Designing a minibinder for the molybdopterin synthase catalytic subunit

A tryptophan stands out from a strand of our target, the catalytic subunit of molybdopterin synthase. It shares the site with a second tryptophan, a tyrosine, a phenylalanine and several charged side chains.

The target sequence: MDCIKITTDKIEVAESLSSLSNPSCGATACFIGTTRDSFEGKKVKQLSYEAFGKMALKELRKISDAMKSEWPIANVALIHRIGTVPVCETSVLVAASSAHRKDALEAVSFGIDAIKAKVPIWKKEEYEDGTYQWKENCECKNSVKHLTNEPE

Our first baseline, a 73-residue minibinder that meets the site with two helices: SQRMEAFKREILDLAREFTKEVRKEDPGFRLEASVTDGGKVSIFASLADKEILRQLITIFFKNVEKVREYRAQ

Co-folded model of the target and the binder:
């Protein structure tokens, strides 16, 4: 059964992966994003995520549709937690089940890249020293090198 | 057009939601957005901490582009 959501609740990874089970599927793949305790030498206390509401969910559904269109996968989980995500807790789960492992692995890799690129989510990163930064949800630092705000 | 009116509405909604959520942590943050008929997004934004303000402006416009790409699909 598919699970596509934006949630304030803790992501229960084991339960979510179990829900993807299908008698015809021999593989389930996943990516689990967790809050690390350090960034660029600073000790991270926690991350706080926020999303542009209904657009974020609509983008997740489009990504799920794209995954199913490109790969013969059965069930998809795309779950992003918002609010405070403590160190070691899961902020994002991307998972897929399929008959064969290559399809699930490739679909998951696409899914997480698409989420980072397309879903309007941002975060506040708080450090143990009491300082903080606001960050986009992108993994790549150079993604902001073209900070133009005009329509192309 | 209907696509441009939807885009304008969504950018104004994004600005409102973004400001609301940021102000939970940085209550001095202010942001007002406008959108031209050509799709240009302009803002007035303020916060005492100029480095944090720069970060928030960067994030806001990155999310503007995500909304723009969503509407282009």
């Amino acid at each position: 059964m598919d699970c596509i959501k934006i949630t304030t609740d803790k992501i229960e990874v084991a339960e979510s992966l179990s829900s993807l089970s299908n008698p015809s599927c021999g593989a389930t793949a996943c990516f689990i994003g967790t809050t690390r305790d350090s960034f660029e030498g600073k000790k991270v206390k926690q991350l706080s995520y926020e999303a542009f509401g209904k657009m974020a969910l609509k983008e997740l559904r489009k990504i799920s549709d794209a995954m199913k269109s490109e790969w013969p996968i059965a069930n998809v989980a795309l779950i992003h937690r918002i609010g405070t995500v403590p160190v070691c807790e899961t902020s994002v789960l991307v998972a897929a089940s399929s008959a064969h492992r290559k399809d699930a692995l490739e679909a998951v890799s696409f899914g997480i890249d698409a989420i980072k690129a397309k879903v309007p989510i941002w975060k506040k990163e708080e450090y143990e020293d009491g300082t903080y930064q606001w960050k986009e949800n992108c993994e790549c630092k150079n993604s902001v090198k073209h900070l133009t705000n005009e329509p192309e | 057009s209907q696509r441009m009116e939807a885009f304008k509405r969504e950018i104004l909604d994004l600005a409102r939601e973004f400001t609301k959520e940021v102000r939970k942590e940085d209550p001095g943050f202010r942001l007002e957005a406008s959108v031209t008929d050509g799709g240009k997004v302009s803002i007035f934004a303020s916060l005492a901490d100029k480095e944090i303000l720069r970060q928030l402006i960067t994030i806001f416009f990155k999310n503007v582009e995500k909304v723009r790409e969503y509407r282009a699909q």

All structures and outcomes here come from computer prediction, not from measurement. Every replacement is in the binder, and each variant is compared with the baseline, the best design so far.

Q: Binder E25, in the first helix, forms a salt bridge with target K124 and touches target W134. Can you tell me whether E25A damages the interface?

A: No, it likely benefits predicted binding, and it joins the baseline. Alanine keeps only a contact with K124, so the salt bridge seems dispensable, perhaps because it scarcely repays the cost of taking glutamate out of water.

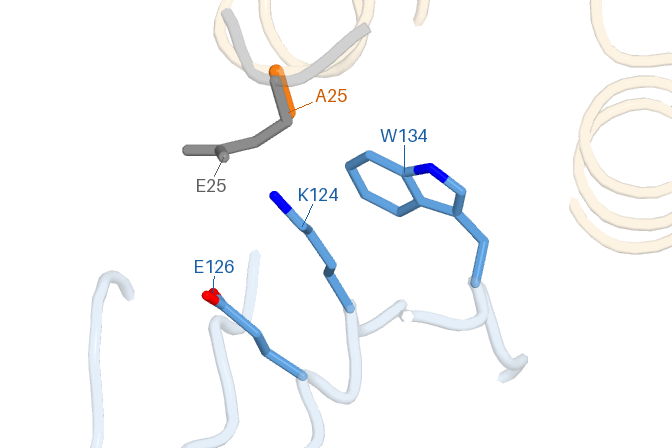
E25A, with the old side chain gray, the new one orange, and target K124, E126 and W134 blue. Only one of the repeated predictions is pictured each time, with dashes for its possible hydrogen bonds; a bond that most other predictions lack is treated as absent in the text.

Q: In the binder's second helix, R54 has no steady partner and L56 rests on target W134. Do R54G and L56A together cost us anything?

A: Yes, much of the predicted binding is lost, and no reliable pose emerges. Alanine may leave the tryptophan uncovered and glycine may loosen the helix, but we cannot separate the two.

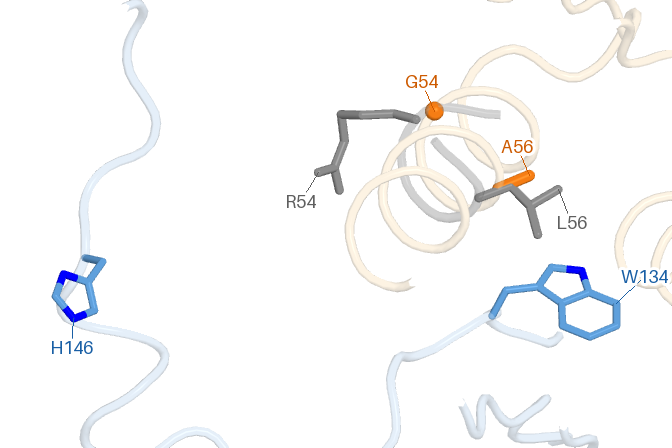
L56A and R54G, with target W134 and H146.

Q: Binder I52, in the second helix, lies against target Y132. If we drop I52K, do we miss a better binder?

A: No, predicted binding declines sharply, leaving the binder's placement uncertain. A charged lysine probably covers the aromatic ring less well than isoleucine.

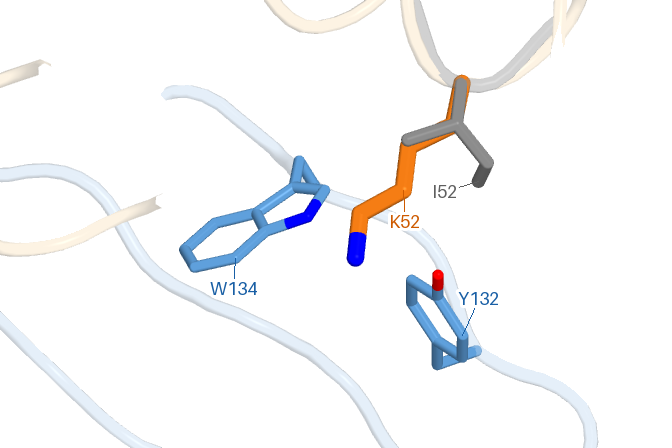
I52K laid onto the baseline pose, with target Y132 and W134.

Q: One turn along, binder Q55 touches target Q133 and hydrogen-bonds to the backbone of target W134. Does Q55M damage the interface?

A: Yes, modelled binding suffers. Methionine only grazes W134, and binder A25 loses target K124. The likely cause is the missing amide and its hydrogen bond.

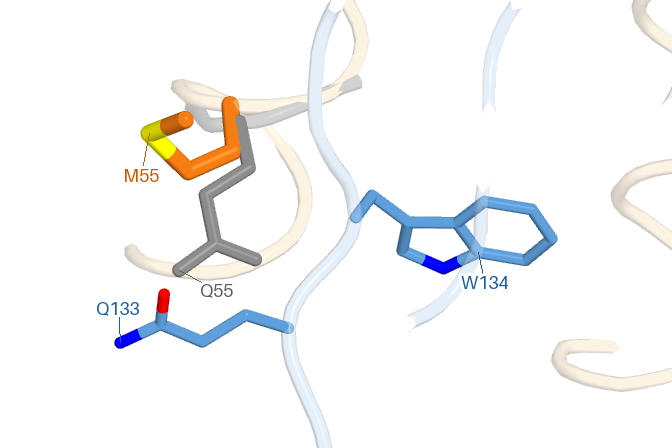
Q55M, with target Q133 and W134.

Q: Binder I59, midway along the second helix, sits among target W122, W134, K135 and E136. Does I59H cost us anything?

A: Yes, the predicted loss is large, with no dependable pose. A flat, polar ring probably fits poorly against the two tryptophans.

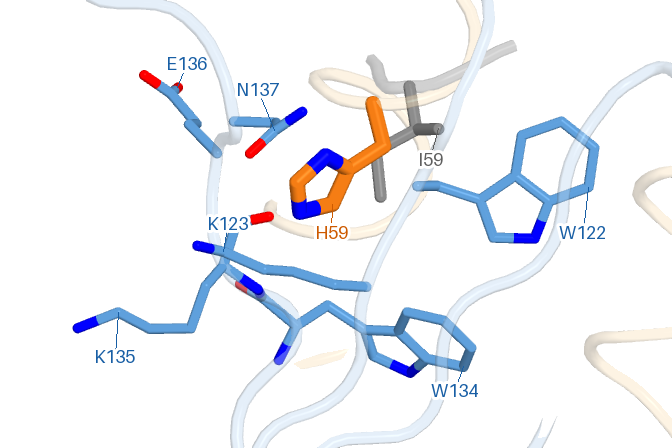
I59H, with target W122, W134, K135 and E136.

Q: Binder I43, in the second strand, makes no steady target contact. Binder K66, in the second helix, lies along target K118 and V119 and hydrogen-bonds to the target backbone at K116 and V119. Would skipping I43K with K66F mean missing a better binder?

A: No, expected binding falls steeply, and the pose is unresolved. Phenylalanine's side chain cannot donate those hydrogen bonds, and lysine at 43 might disturb the binder's fold. Either could be responsible.

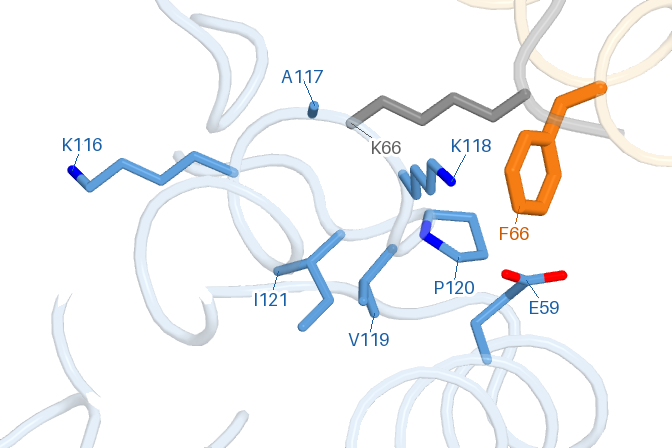
K66F, with target K116, K118 and V119.

Q: Binder E10, in the first helix, brushes target F52, while binder I52 meets target Y132. Do E10F and I52W harm the interface?

A: Yes, predicted binding suffers badly, and the binder finds no clear placement. The larger rings may crowd the site, though neither replacement is tested alone.

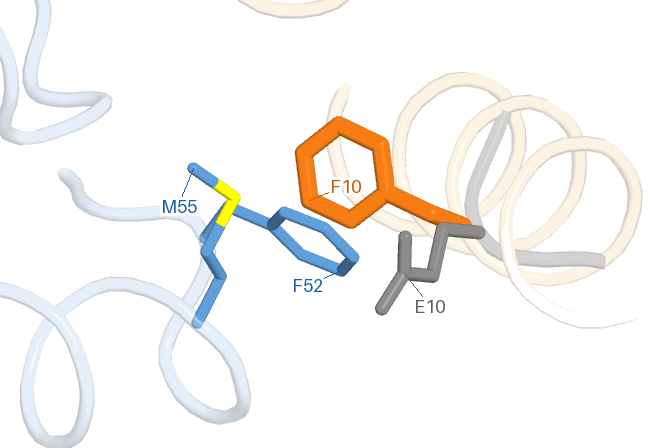
E10F laid onto the baseline pose, with target F52 and M55.

Q: Binder K50 and R71, at opposite ends of the second helix, have no steady target partners. Is there a cost to K50E with R71H?

A: Yes, computed binding weakens. Neither new residue engages the target, and binder I59 loses target E136. The charge becomes more negative, but the contacts offer no clear explanation.

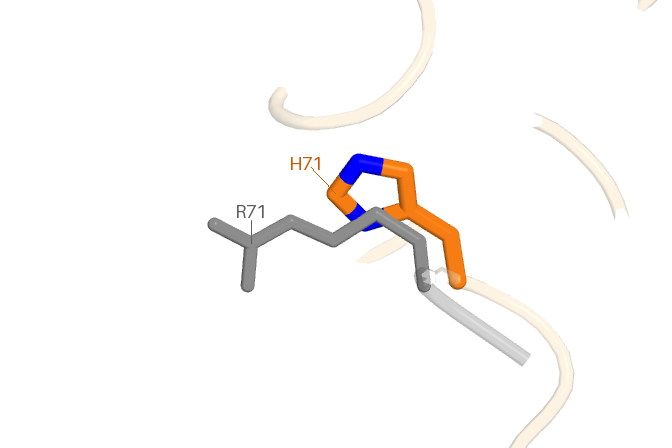
R71H, with no target residue near enough to draw.

Q: Binder V22, in the first helix, touches target W134. Would leaving out V22L lose us a better binder?

A: No, predicted binding declines greatly, with no trustworthy pose. Both side chains are hydrophobic, so the space beside the tryptophan is probably too tight for leucine.

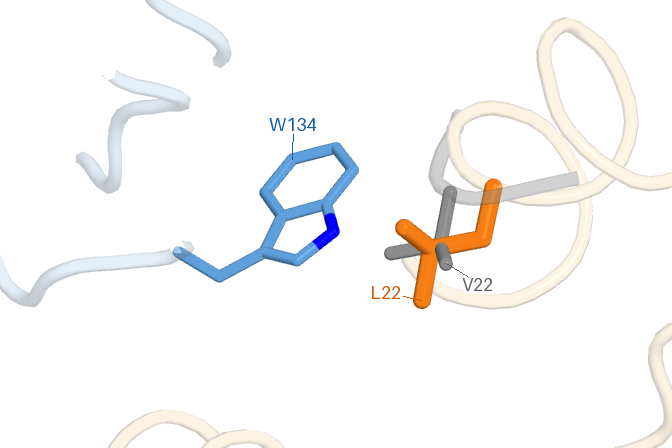
V22L laid onto the baseline pose, with target W134.

Q: Binder D26, in a loop, rests against target Y132 and hydrogen-bonds to both it and target W134. Can you tell whether D26L damages the interface?

A: Yes, it does severe damage in the prediction, and the pose becomes uncertain. Tyrosine and tryptophan have polar edges, which leucine presumably leaves without a hydrogen-bond partner.

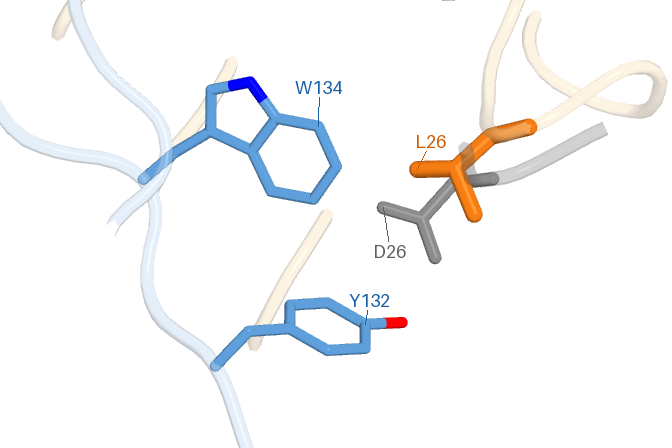
D26L, with target Y132 and W134.

Q: Binder Y70, late in the second helix, covers the target's M55, K58, E59 and K62. Does Y70K cost us anything?

A: Yes, expected binding drops heavily, without a settled pose. Lysine lacks the broad ring and may be repelled by the lysines on this target helix.

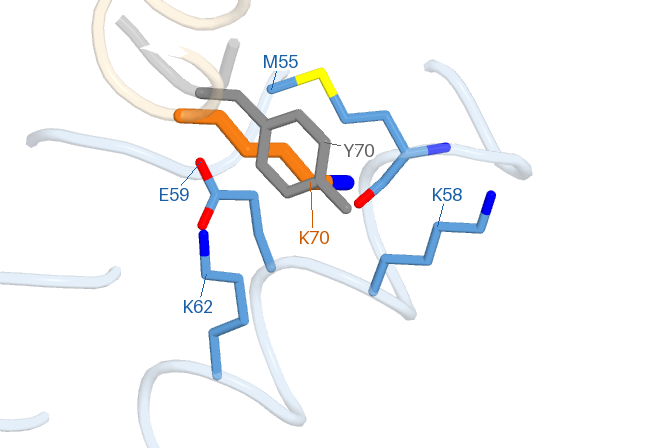
Y70K laid onto the baseline pose, with target M55, K58, E59 and K62.

Q: Binder E21, in the first helix, sits against target E50, another acid. If we drop E21G, do we miss a better binder?

A: Yes, keep it: it is predicted to bind far better, and joins E25A in the baseline. Glycine hardly reaches E50. Binder E10 gains target M55 and binder N63 gains target W122, while binder K66 loses its hydrogen bond to target K116. Relief of charge repulsion probably outweighs glycine's usual cost to a helix.

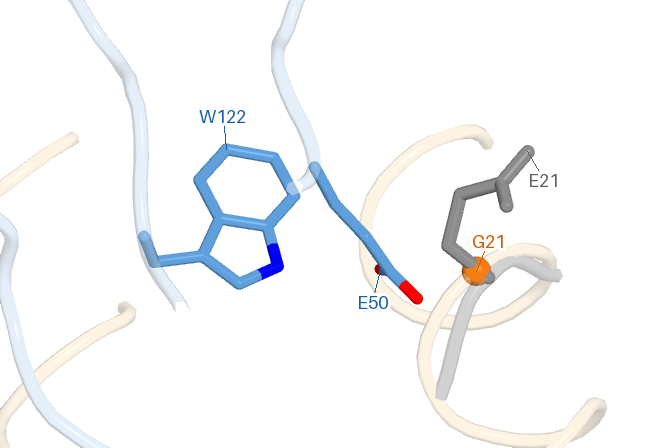
E21G, with target E50 and W122.

Q: Binder Q55 still touches target Q133 and bonds to the backbone of target W134. Does Q55V hurt the interface?

A: Yes, modelled binding suffers greatly, and no convincing pose appears. Like methionine, valine cannot supply the hydrogen bond, and its branching near the backbone may also destabilize the helix.

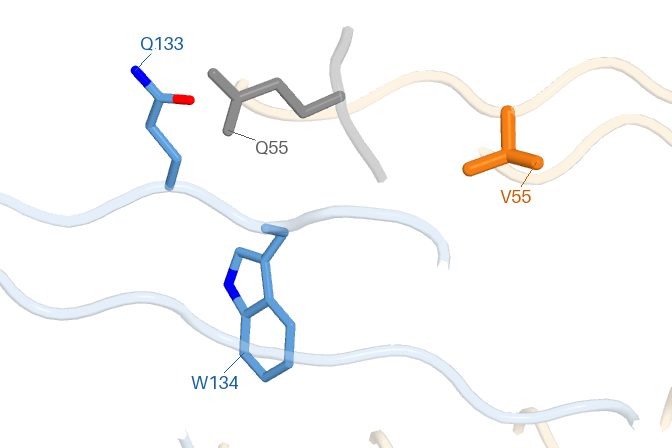
Q55V laid onto the baseline pose, with target Q133 and W134.

Q: Binder R71 still has no steady target contact. Does R71H alone cost anything?

A: No, predicted binding holds about level, and the baseline stays. Histidine just skims target M55. This points toward K50E as the trouble in the earlier pair, although the baseline has since changed.

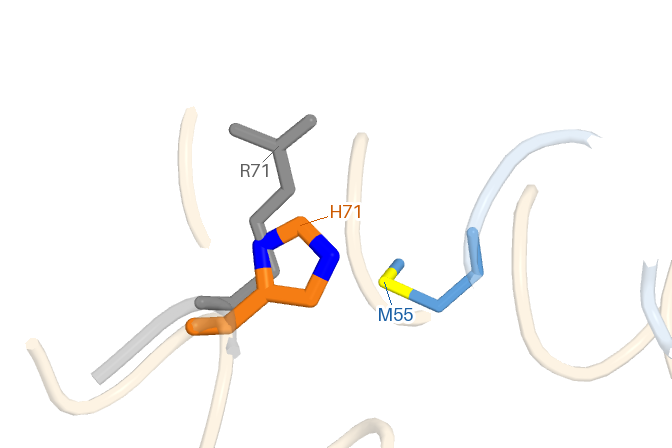
R71H, with target M55.

Q: Binder L14, in the first helix, spans target F52 and W122. Would passing over L14I mean missing a better binder?

A: No, computed binding declines sharply. Isoleucine keeps F52 but loses W122, while binder I59 loses target E136 and binder V67 loses target F52. The two side chains are isomers, so shape is the likely reason.

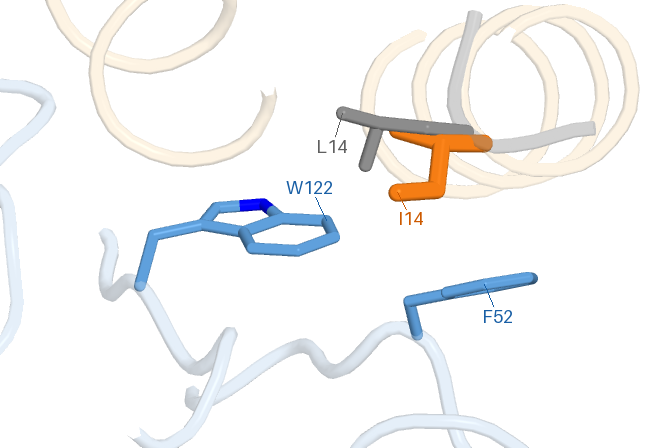
L14I, with target F52 and W122.

Q: Return to binder I59, set against target W122, W134, K135 and E136. Does I59K damage the interface?

A: Yes, predicted binding suffers badly, with no reliable placement. Despite the nearby acid, lysine fares as histidine does, suggesting that this position needs a nonpolar side chain.

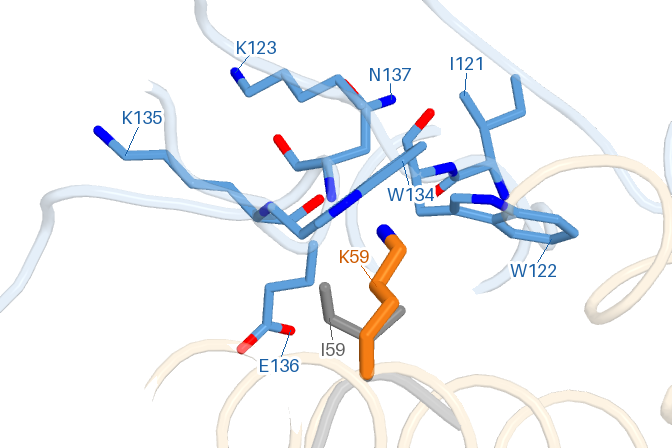
I59K laid onto the baseline pose, with target W122, W134, K135 and E136.

Q: Binder E10 now touches target M55, and binder K62, in the second helix, touches target E136. Do E10D and K62A cost us anything?

A: No, the variant gains predicted binding and becomes the baseline. D10 trades M55 for a salt bridge with target K54, binder D13 forms one with K54 too, and A62 still touches E136. The new charge pairs may explain the gain, but neither replacement can take sole credit.

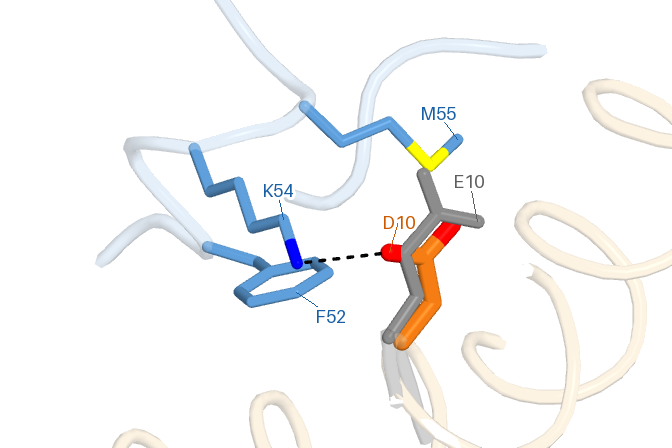
E10D, with target F52, K54 and M55.

Q: Binder Q55 holds target Q133 and the W134 backbone, and binder L56 leans on that same tryptophan. If we drop Q55G with L56I, do we miss a better binder?

A: No, expected binding falls a long way. I56 still meets W134, but G55 has no steady contact. The lost hydrogen bond fits the other results at 55, though L56I may contribute.

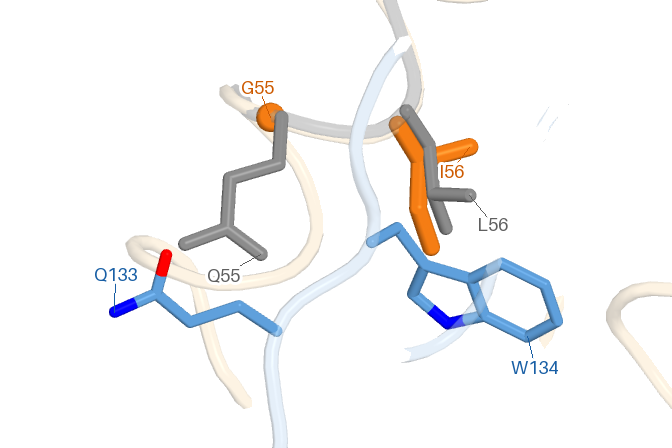
Q55G and L56I, with target Q133 and W134.

The best design, predicted to bind far better than the start, carries E10D, E21G, E25A and K62A: SQRMEAFKRDILDLAREFTKGVRKADPGFRLEASVTDGGKVSIFASLADKEILRQLITIFFANVEKVREYRAQ

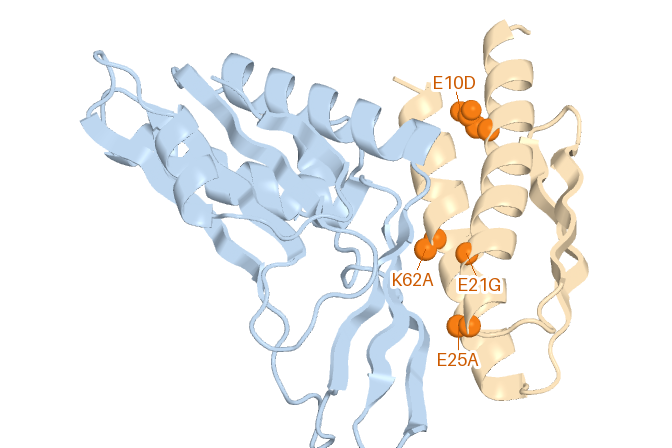
The final complex, with the target pale blue, the binder pale orange and the side chains that differ from the start as orange spheres.

The predictions favor closely fitted hydrophobic side chains on the target's aromatic residues: binder L14 across F52 and W122, I59 across W122 and W134, V22 on W134 and I52 on Y132. Binder F18, L56 and V67 extend that surface, though none is tested alone, and the ring of binder Y70 covers the target helix around M55.

They also favor hydrogen-bonding side chains at binder D26 and Q55, and possibly K66. Small residues suit binder positions 21 and 25, while acids at 10 and 13 pair with target K54. They disfavor an acid facing target E50, lysine at binder 52, 59 or 70, nonpolar replacements at 26 or 55, and even modest changes of shape at 14 or 22.